Student: The target is a 2'-5' RNA ligase family protein, with this sequence: MRNLIMVAFAEPVAEGQEFRRTDWPLHITLVRFDVGNDGDTARFAGLAEMPAKQALGTVLAVGGDDRFGRQGSVPVSLVEADPALQALHDSLVQAVEQVSGRVASPHHTRRNFRPHVSHHGDKRLNQGDAVVLGQIALVDMAPDGNHTIRRILELWELRK

The starting minibinder is: MLKTTVLRSKYVKREDLAELIQIVKAGGGSEEVERALREIAKRRGLTEEEKLEMMIEVFEFFLSLGFPDDFREALEELKRLRASS

Predicted structure:
């Protein structure tokens, strides 16, 4: 079983970059999911390419603050609804289903998608910020079975 | 301080940024972006100093997004103009 996530990074990252699970660059989670094996991972990446490329260059607005998680323990900046961002999310959820993957939080998908950027102390986005979807990534949540690190498997970028 | 895909500007609005992004998505370079910025400055009534600051902000932003060569040369010329005024 492979634990995967699609994100849009709001900080510069590089293909193959690793980071600790406590040290995420700022990002918008698009969909978190599991697939059965490496073959399904590769199939998903192939299906994600066109939706990712179509969404690159979208300009988003950061809205107000909110608190997510049990007991409101996770402070976040909300991202205002955007049709291109929604279409990206919907297409990625469909791609997970097409590879017989399992969405981690199915009750927060499609119409219930709530895009946001979690705060990491003082590292945060602020209301009124304009965010360009410049880097969309497929990230391994447990590379080589190690749940303490994350690894960027695929990176789609606006430049070119 | 945050070098990201975020532009914080008192001159460039979100709709302006979307316009500029479409130029580079279509293959435009620094010349096309500069022309669009001059039109934005006109319709917002910016002074010459404000226009120059806006142009520098945007060119630095496009460099941070990975559009280096064309924008770098243009940015250095803009900075020379600011220093001489």
């Amino acid at each position: 079983m492979r634990n995967l996530i699609m994100v849009a990074f709001a900080e510069p990252v590089a293909e193959g970059q690793e980071f600790r699970r406590t040290d995420w660059p700022l990002h918008i989670t698009l969909v978190r999911f599991d697939v059965g094996n490496d073959g399904d991972t590769a199939r998903f990446a192939g299906l994600a390419e066109m939706p990712a490329k179509q969404a690159l260059g979208t300009v988003l607005a950061v809205g107000g603050d909110d608190r997510f998680g049990r007991q409101g323990s996770v402070p976040v900046s909300l991202v205002e609804a955007d049709p291109a961002l929604q279409a990206l999310h919907d297409s990625l959820v469909q791609a997970v289903e097409q590879v017989s993957g399992r969405v981690a939080s199915p009750h927060h998908t499609r119409r219930n998608f709530r895009p946001h950027v979690s705060h990491h102390g003082d590292k945060r986005l602020n209301q009124g910020d304009a965010v360009v979807l410049g880097q969309i990534a497929l990230v391994d949540m447990a590379p080589d079975g190690n749940h303490t690190i994350r690894r960027i498997l695929e990176l789609w970028e606006l430049r070119k | 301080m945050l070098k990201t895909t975020v532009l914080r500007s008192k001159y460039v609005k979100r709709e302006d940024l979307a316009e500029l992004i479409q130029i580079v998505k279509a293959g435009g370079g620094s010349e096309e972006v500069e022309r669009a910025l001059r039109e934005i400055a006109k319709r917002r009534g910016l002074t010459e100093e404000e226009k120059l600051e806006m142009m520098i902000e945007v060119f630095e932003f496009f460099l941070s997004l990975g559009f280096p060569d064309d924008f770098r040369e243009a940015l250095e010329e803009l900075k020379r103009l600011r220093a001489s005024s």

All structures and outcomes here come from computer predictions, so real binding may differ. The first candidate is R14A+L17Q. What happens?

Tutor: In the binder's first helix, Arg14 rests against the target's Val59 and Ala61, and Leu17 against its Val59 and Val132. The pair is expected to reduce affinity, so the starting sequence remains the working design. The mutant has no reliable placement on the target. Shortening one side chain and making the other polar probably uncovers a hydrophobic patch, though their effects cannot be separated.

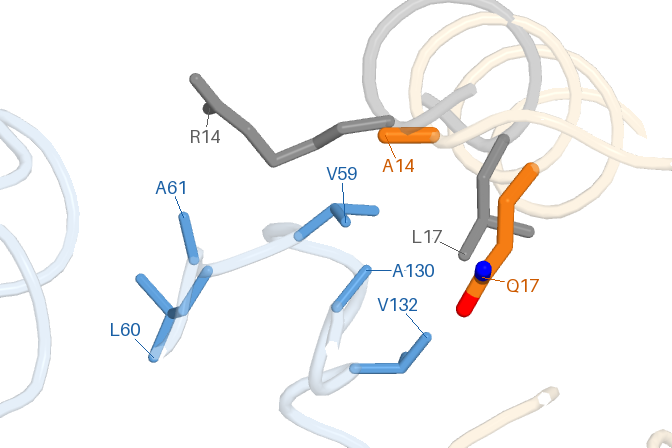
R14A+L17Q near the target's Val59, Ala61 and Val132, with old side chains gray, new ones orange and target residues blue. These views use one predicted model apiece and draw its polar contacts as dashes; the text goes by what most predictions agree on, which may be fewer bonds.

Student: What about A18Q, in the same helix?

Tutor: Ala18 only grazes the target's Val59. Predicted binding is about the same, and the mutation is not kept. Gln18 lies against Val59 and hydrogen-bonds to the target backbone at Gly57 and Val59. Those bonds may merely repay the cost of taking the polar groups out of water.

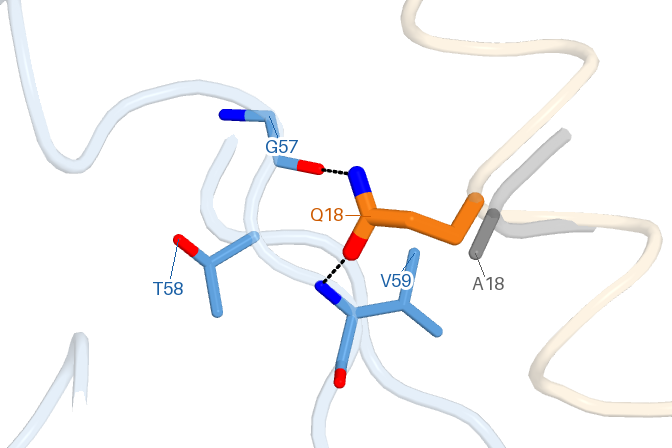
A18Q beside the target's Gly57, Thr58 and Val59.

Student: And R14K?

Tutor: This replaces the arginine lying on the target's Val59 and Ala61. The candidate is a better predicted binder and becomes the working design. Lys14 keeps both contacts and adds the target's Leu60. Its slimmer tip may fit this strand more comfortably while preserving the positive charge.

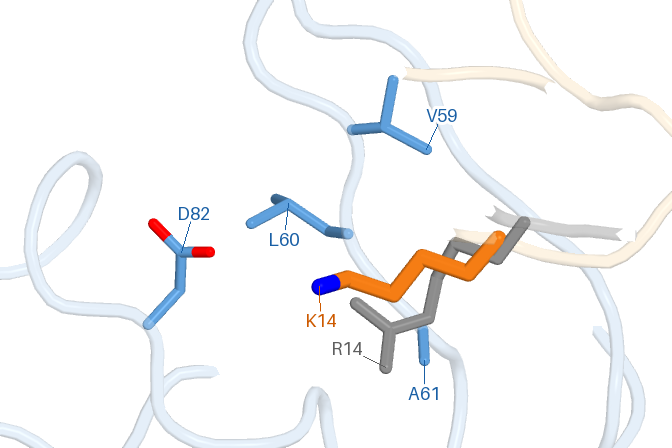
R14K with the target's Val59, Leu60, Ala61 and Asp82.

Student: What does V6A+L7Q do?

Tutor: Both sit in the binder's N-terminal loop. Val6 contacts the target's Leu125 and Asp129, while Leu7 makes a backbone-to-backbone hydrogen bond with its Ala130. The combination is expected to hurt and is dropped. Gln7 retains that bond, but Ala6 only brushes the surface, and the binder's Thr5 trades its backbone pairing with the target's Val132 for one with Ala10. Less hydrophobic bulk may leave the loop poorly seated.

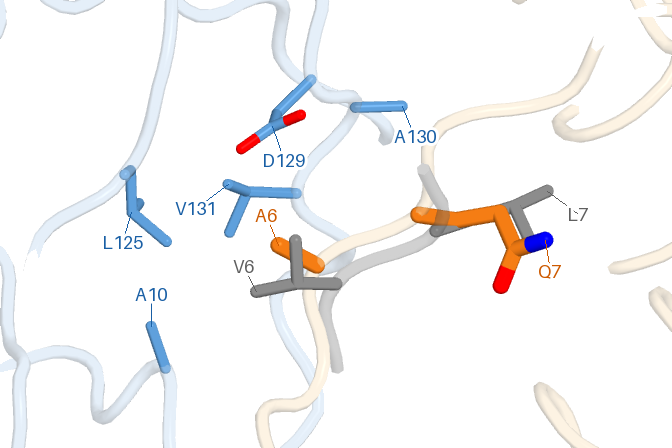
V6A+L7Q near the target's Leu125, Asp129 and Ala130.

Student: How does R8I fare?

Tutor: Arg8, further along that loop, forms a salt bridge with the target's Asp129. The mutant is a poorer predicted binder, so arginine stays. Ile8 hardly reaches Asp129, and the binder's Leu65 loses contact with the target's Val132. A short hydrocarbon offers a carboxylate no charge partner, which probably explains the decline.

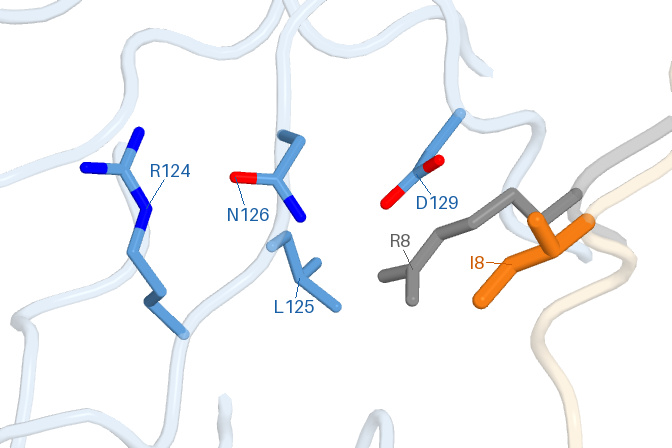
R8I with the target's Arg124, Asn126 and Asp129.

Student: What about F67E?

Tutor: Phe67, in a loop after the binder's third helix, lies against the target's Leu158 and Arg159. Glutamate is expected to reduce affinity and is set aside. It forms a salt bridge with Arg159, which the binder's Val24 now also touches, but it gives up Leu158. An exposed charge pair seems a poor trade for a ring covering both residues.

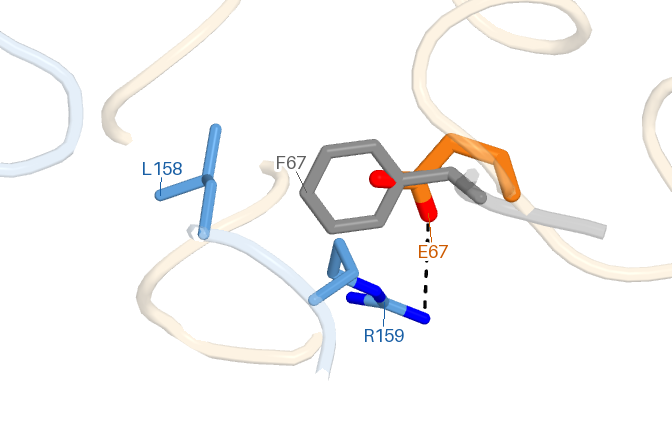
F67E beside the target's Leu158 and Arg159.

Student: And T5I+F61Y?

Tutor: Thr5 pairs with the backbone of the target's Val132, and Phe61, in the binder's third helix, leans on that same valine. This candidate is a much poorer predicted binder, and neither mutation is kept. Ile5 pairs with the target's Ala10 instead and touches Glu11, Pro12 and Gln135. Tyr61 still meets Val132, but the binder's Leu65 no longer does, and its Val6 leaves the target's Leu125. The new contacts may come at the cost of the loop's seating, or the tyrosine hydroxyl may suit its surroundings badly.

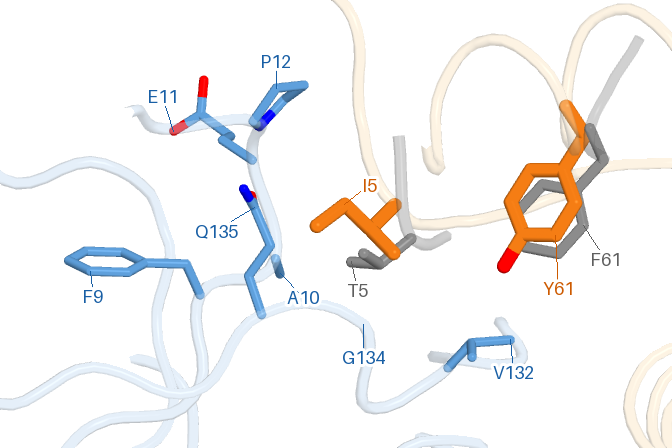
T5I+F61Y near the target's Ala10, Glu11, Pro12, Val132 and Gln135.

Student: What happens with F67L?

Tutor: This again removes the ring covering the target's Leu158 and Arg159. It is expected to hurt, so Phe67 stays. Leu67 makes only glancing contact with either residue. Together with the glutamate result, this suggests that the site favors a broad, flat side chain, and that being hydrophobic is not enough.

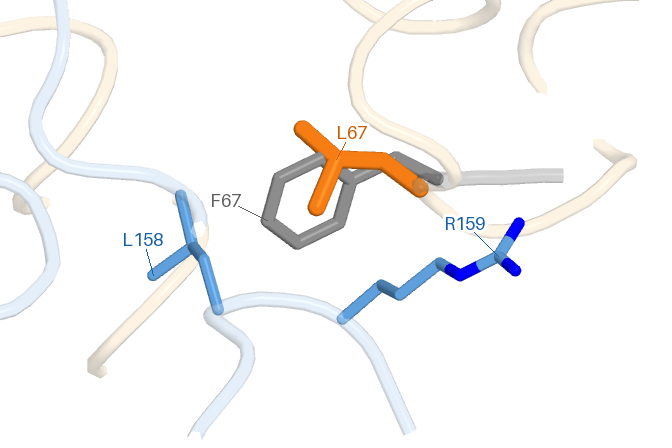
F67L beside the target's Leu158 and Arg159.

Student: And S9A?

Tutor: Ser9, in the binder's N-terminal loop, has no lasting contact with the target. The mutation is expected to reduce affinity sharply and is discarded. Ala9 has no lasting contact either, so the interface does not explain this. The serine hydroxyl might help shape the binder's own loop.

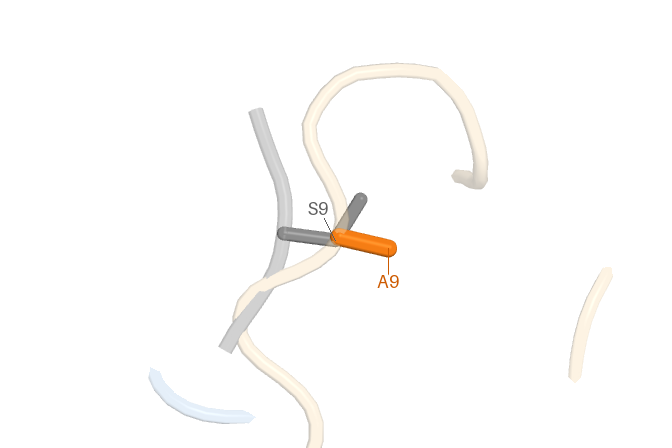
S9A, with no target residue close enough to be drawn.

Student: What about L7I?

Tutor: Leu7 meets the target through its backbone bond with Ala130. The isoleucine version is a poorer predicted binder and is not adopted. The bond survives, so the contacts give no clear cause. Branching nearer the backbone may change how the loop settles against the rest of the binder.

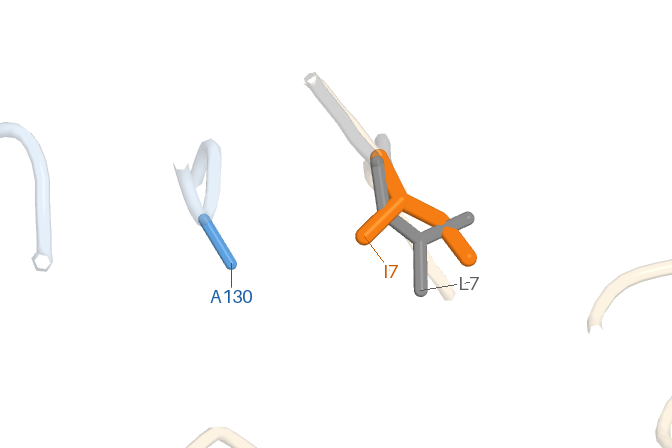
L7I beside the target's Ala130.

Student: How does T4S do?

Tutor: In the working design, Thr4 of that loop has no persistent target contact. Serine is expected to help, and it joins Lys14 in the working design. Ser4 just brushes the target's Pro12, hardly enough to explain the gain. Losing a methyl group may let the loop settle more easily.

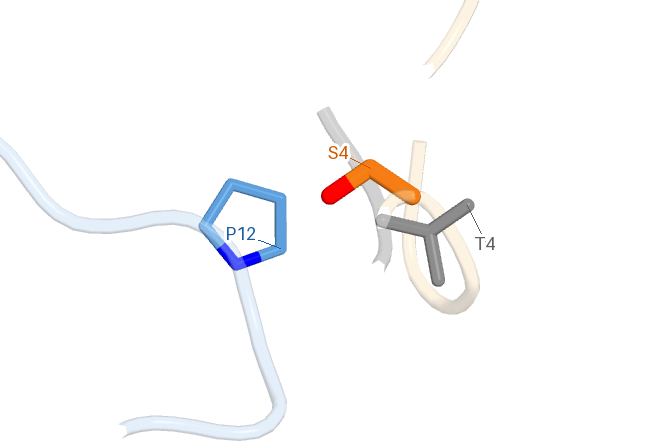
T4S near the target's Pro12.

Student: And I21K+L65Y?

Tutor: Ile21, in the binder's first helix, sits on the target's Gly57 and Val132, and Leu65, in the third helix, also touches Val132. The pair is expected to hurt badly and is dropped. No dependable bound arrangement emerges. A charge and a larger, partly polar ring plausibly disrupt the hydrophobic cluster around Val132, though either could be responsible.

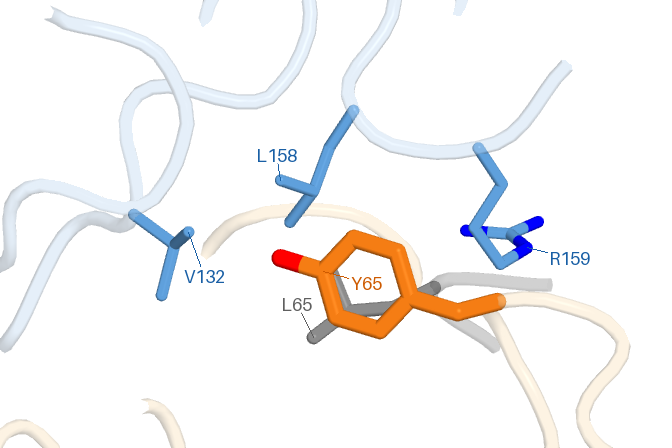
L65Y near the target's Val132, Leu158 and Arg159.

Student: What does K14D do?

Tutor: Lys14 runs along the target's Val59, Leu60 and Ala61, and in the working design it also forms a salt bridge with the target's Asp82. Aspartate makes a far poorer predicted binder, so lysine stays. Asp14 keeps only Val59, and the binder's Leu65 loses Val132. Aspartate is probably too short to cover the strand, and its charge would repel Asp82.

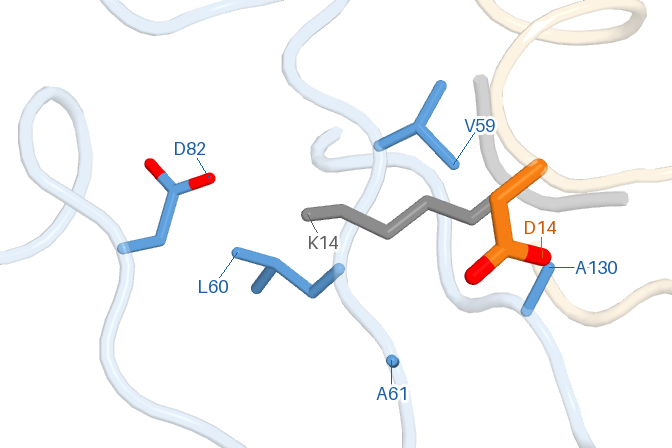
K14D with the target's Val59, Leu60, Ala61 and Asp82.

Student: What about T5S+K14Y?

Tutor: Thr5 hydrogen-bonds to the target backbone at Ala10 and Val132, while Lys14 has those strand contacts and the Asp82 bridge. Together the mutations are expected to reduce affinity, and the working design is unchanged. Ser5 holds Val132 but loses Ala10, and Tyr14 touches only Val59. The missing positive charge is a likely contributor, consistent with K14D, but serine may share the blame.

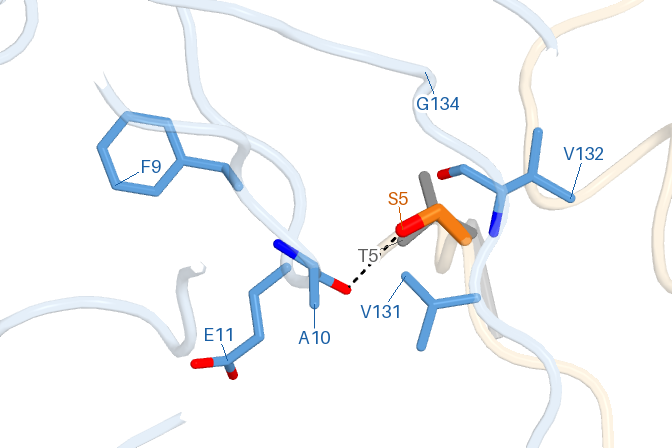
T5S near the target's Ala10, Val131 and Val132.

Student: And L7Q+K42E?

Tutor: Leu7 supplies the backbone bond to the target's Ala130, while Lys42, in the binder's second helix, makes no regular target contact. This candidate is expected to hurt considerably and is not kept. The loop slips by one residue: the binder's Ser4 now pairs with Val132 and its Val6 with Ala130, leaving Gln7 grazing Asp129. Val6 also loses its hold on the target's Leu125 and Asp129. Leucine may help keep the loop aligned, although Glu42, still away from the target, could act indirectly.

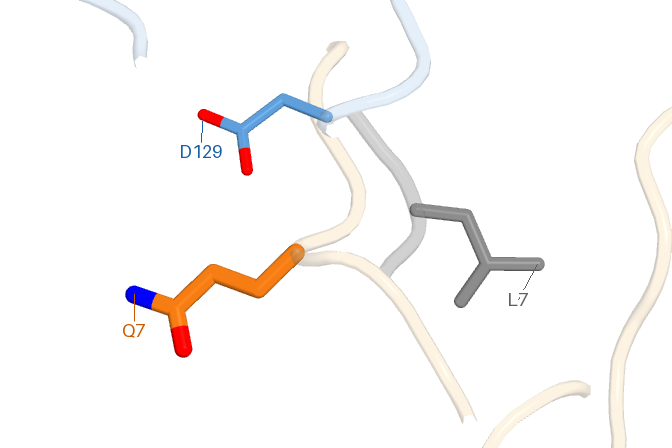
L7Q near the target's Asp129, with the old binder laid onto the new pose.

Student: How does R8Y fare?

Tutor: Arg8 lies against the target's Asn126 and Asp129, forming its salt bridge with the latter. Tyrosine is expected to reduce affinity greatly, so Arg8 remains. Tyr8 touches Asp129 without pairing with its charge. The binder's Val6, Lys14 and Leu65 also lose their links to Leu125, Asp82 and Val132, respectively. As with isoleucine, removing the salt bridge seems to loosen the interface well beyond this position.

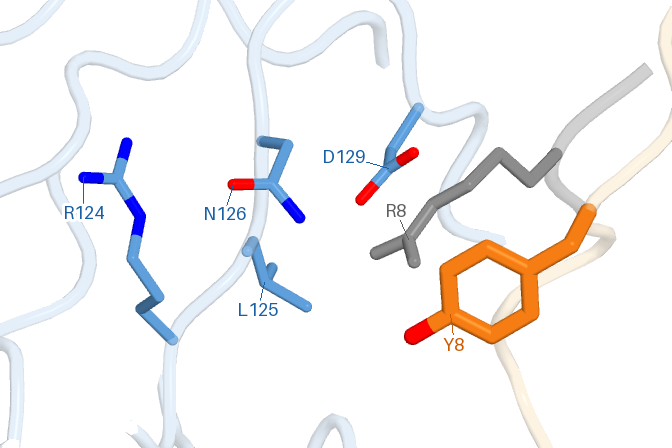
R8Y with the target's Arg124, Asn126 and Asp129.

Student: What about T5F+F61L?

Tutor: Thr5 bonds to the target backbone at Ala10 and Val132, and Phe61 rests on Val132. The result is a better predicted binder, and both mutations enter the working design. Phe5 spreads over the target's Phe9, Ala10, Glu11, Pro12, Gly134 and Gln135, and pairs backbone to backbone with both Ala10 and Val132. Leu61 only skims Val132, while the binder's Lys3 gains Pro12. Unlike Ile5 earlier, the ring adds coverage without sacrificing the Val132 pairing. That may explain the gain, but neither mutation appears alone, so Leu61 could matter too.

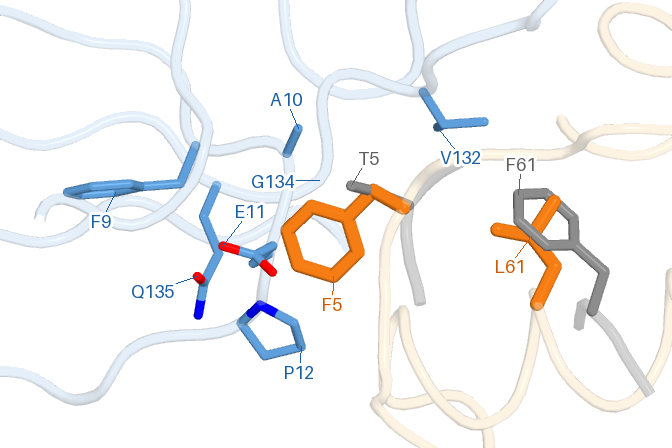
T5F+F61L near the target's Phe9, Ala10, Pro12, Val132 and Gln135.

Student: Which design is best overall?

Tutor: The one carrying T4S+T5F+R14K+F61L. It is a far better predicted binder than the start, and its interface is modelled with confidence. Its sequence is: MLKSFVLRSKYVKKEDLAELIQIVKAGGGSEEVERALREIAKRRGLTEEEKLEMMIEVFELFLSLGFPDDFREALEELKRLRASS

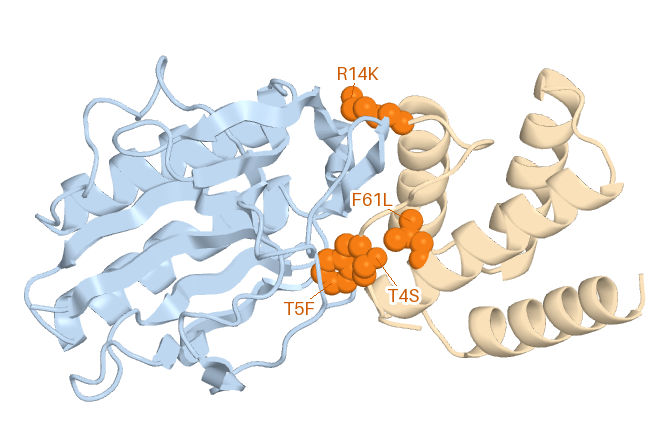
The whole final complex, with the target pale blue, the binder pale orange and side chains that differ from the start as orange spheres.

Student: So what does this target want from a binder?

Tutor: The predictions favor an extended loop whose backbone pairs with the target's Ala10, Val132 and Ala130, through binder positions 5 and 7. They favor phenylalanine at 5, at least alongside Leu61, with valine at 6 against the target's Leu125. Two positive side chains matter: Arg8 for the target's Asp129, and Lys14 along its Val59 to Ala61, within reach of Asp82.

Hydrophobic residues at binder positions 17, 21 and 65 appear to suit the target's Val132 and the nearby surface, though that evidence comes from paired mutations. The binder's Lys25 bonds to the target's Leu56 backbone, and Phe67 provides a ring over Leu158 and Arg159. Ser4, Leu7 and Ser9 are preferred too, although their side chains do little visible work on the target.

The predictions argue against removing either positive charge, putting polar groups into the hydrophobic cluster, replacing the ring at 67, or shifting the loop's backbone pairing. A new hydrogen bond or salt bridge alone is no assurance of better predicted binding.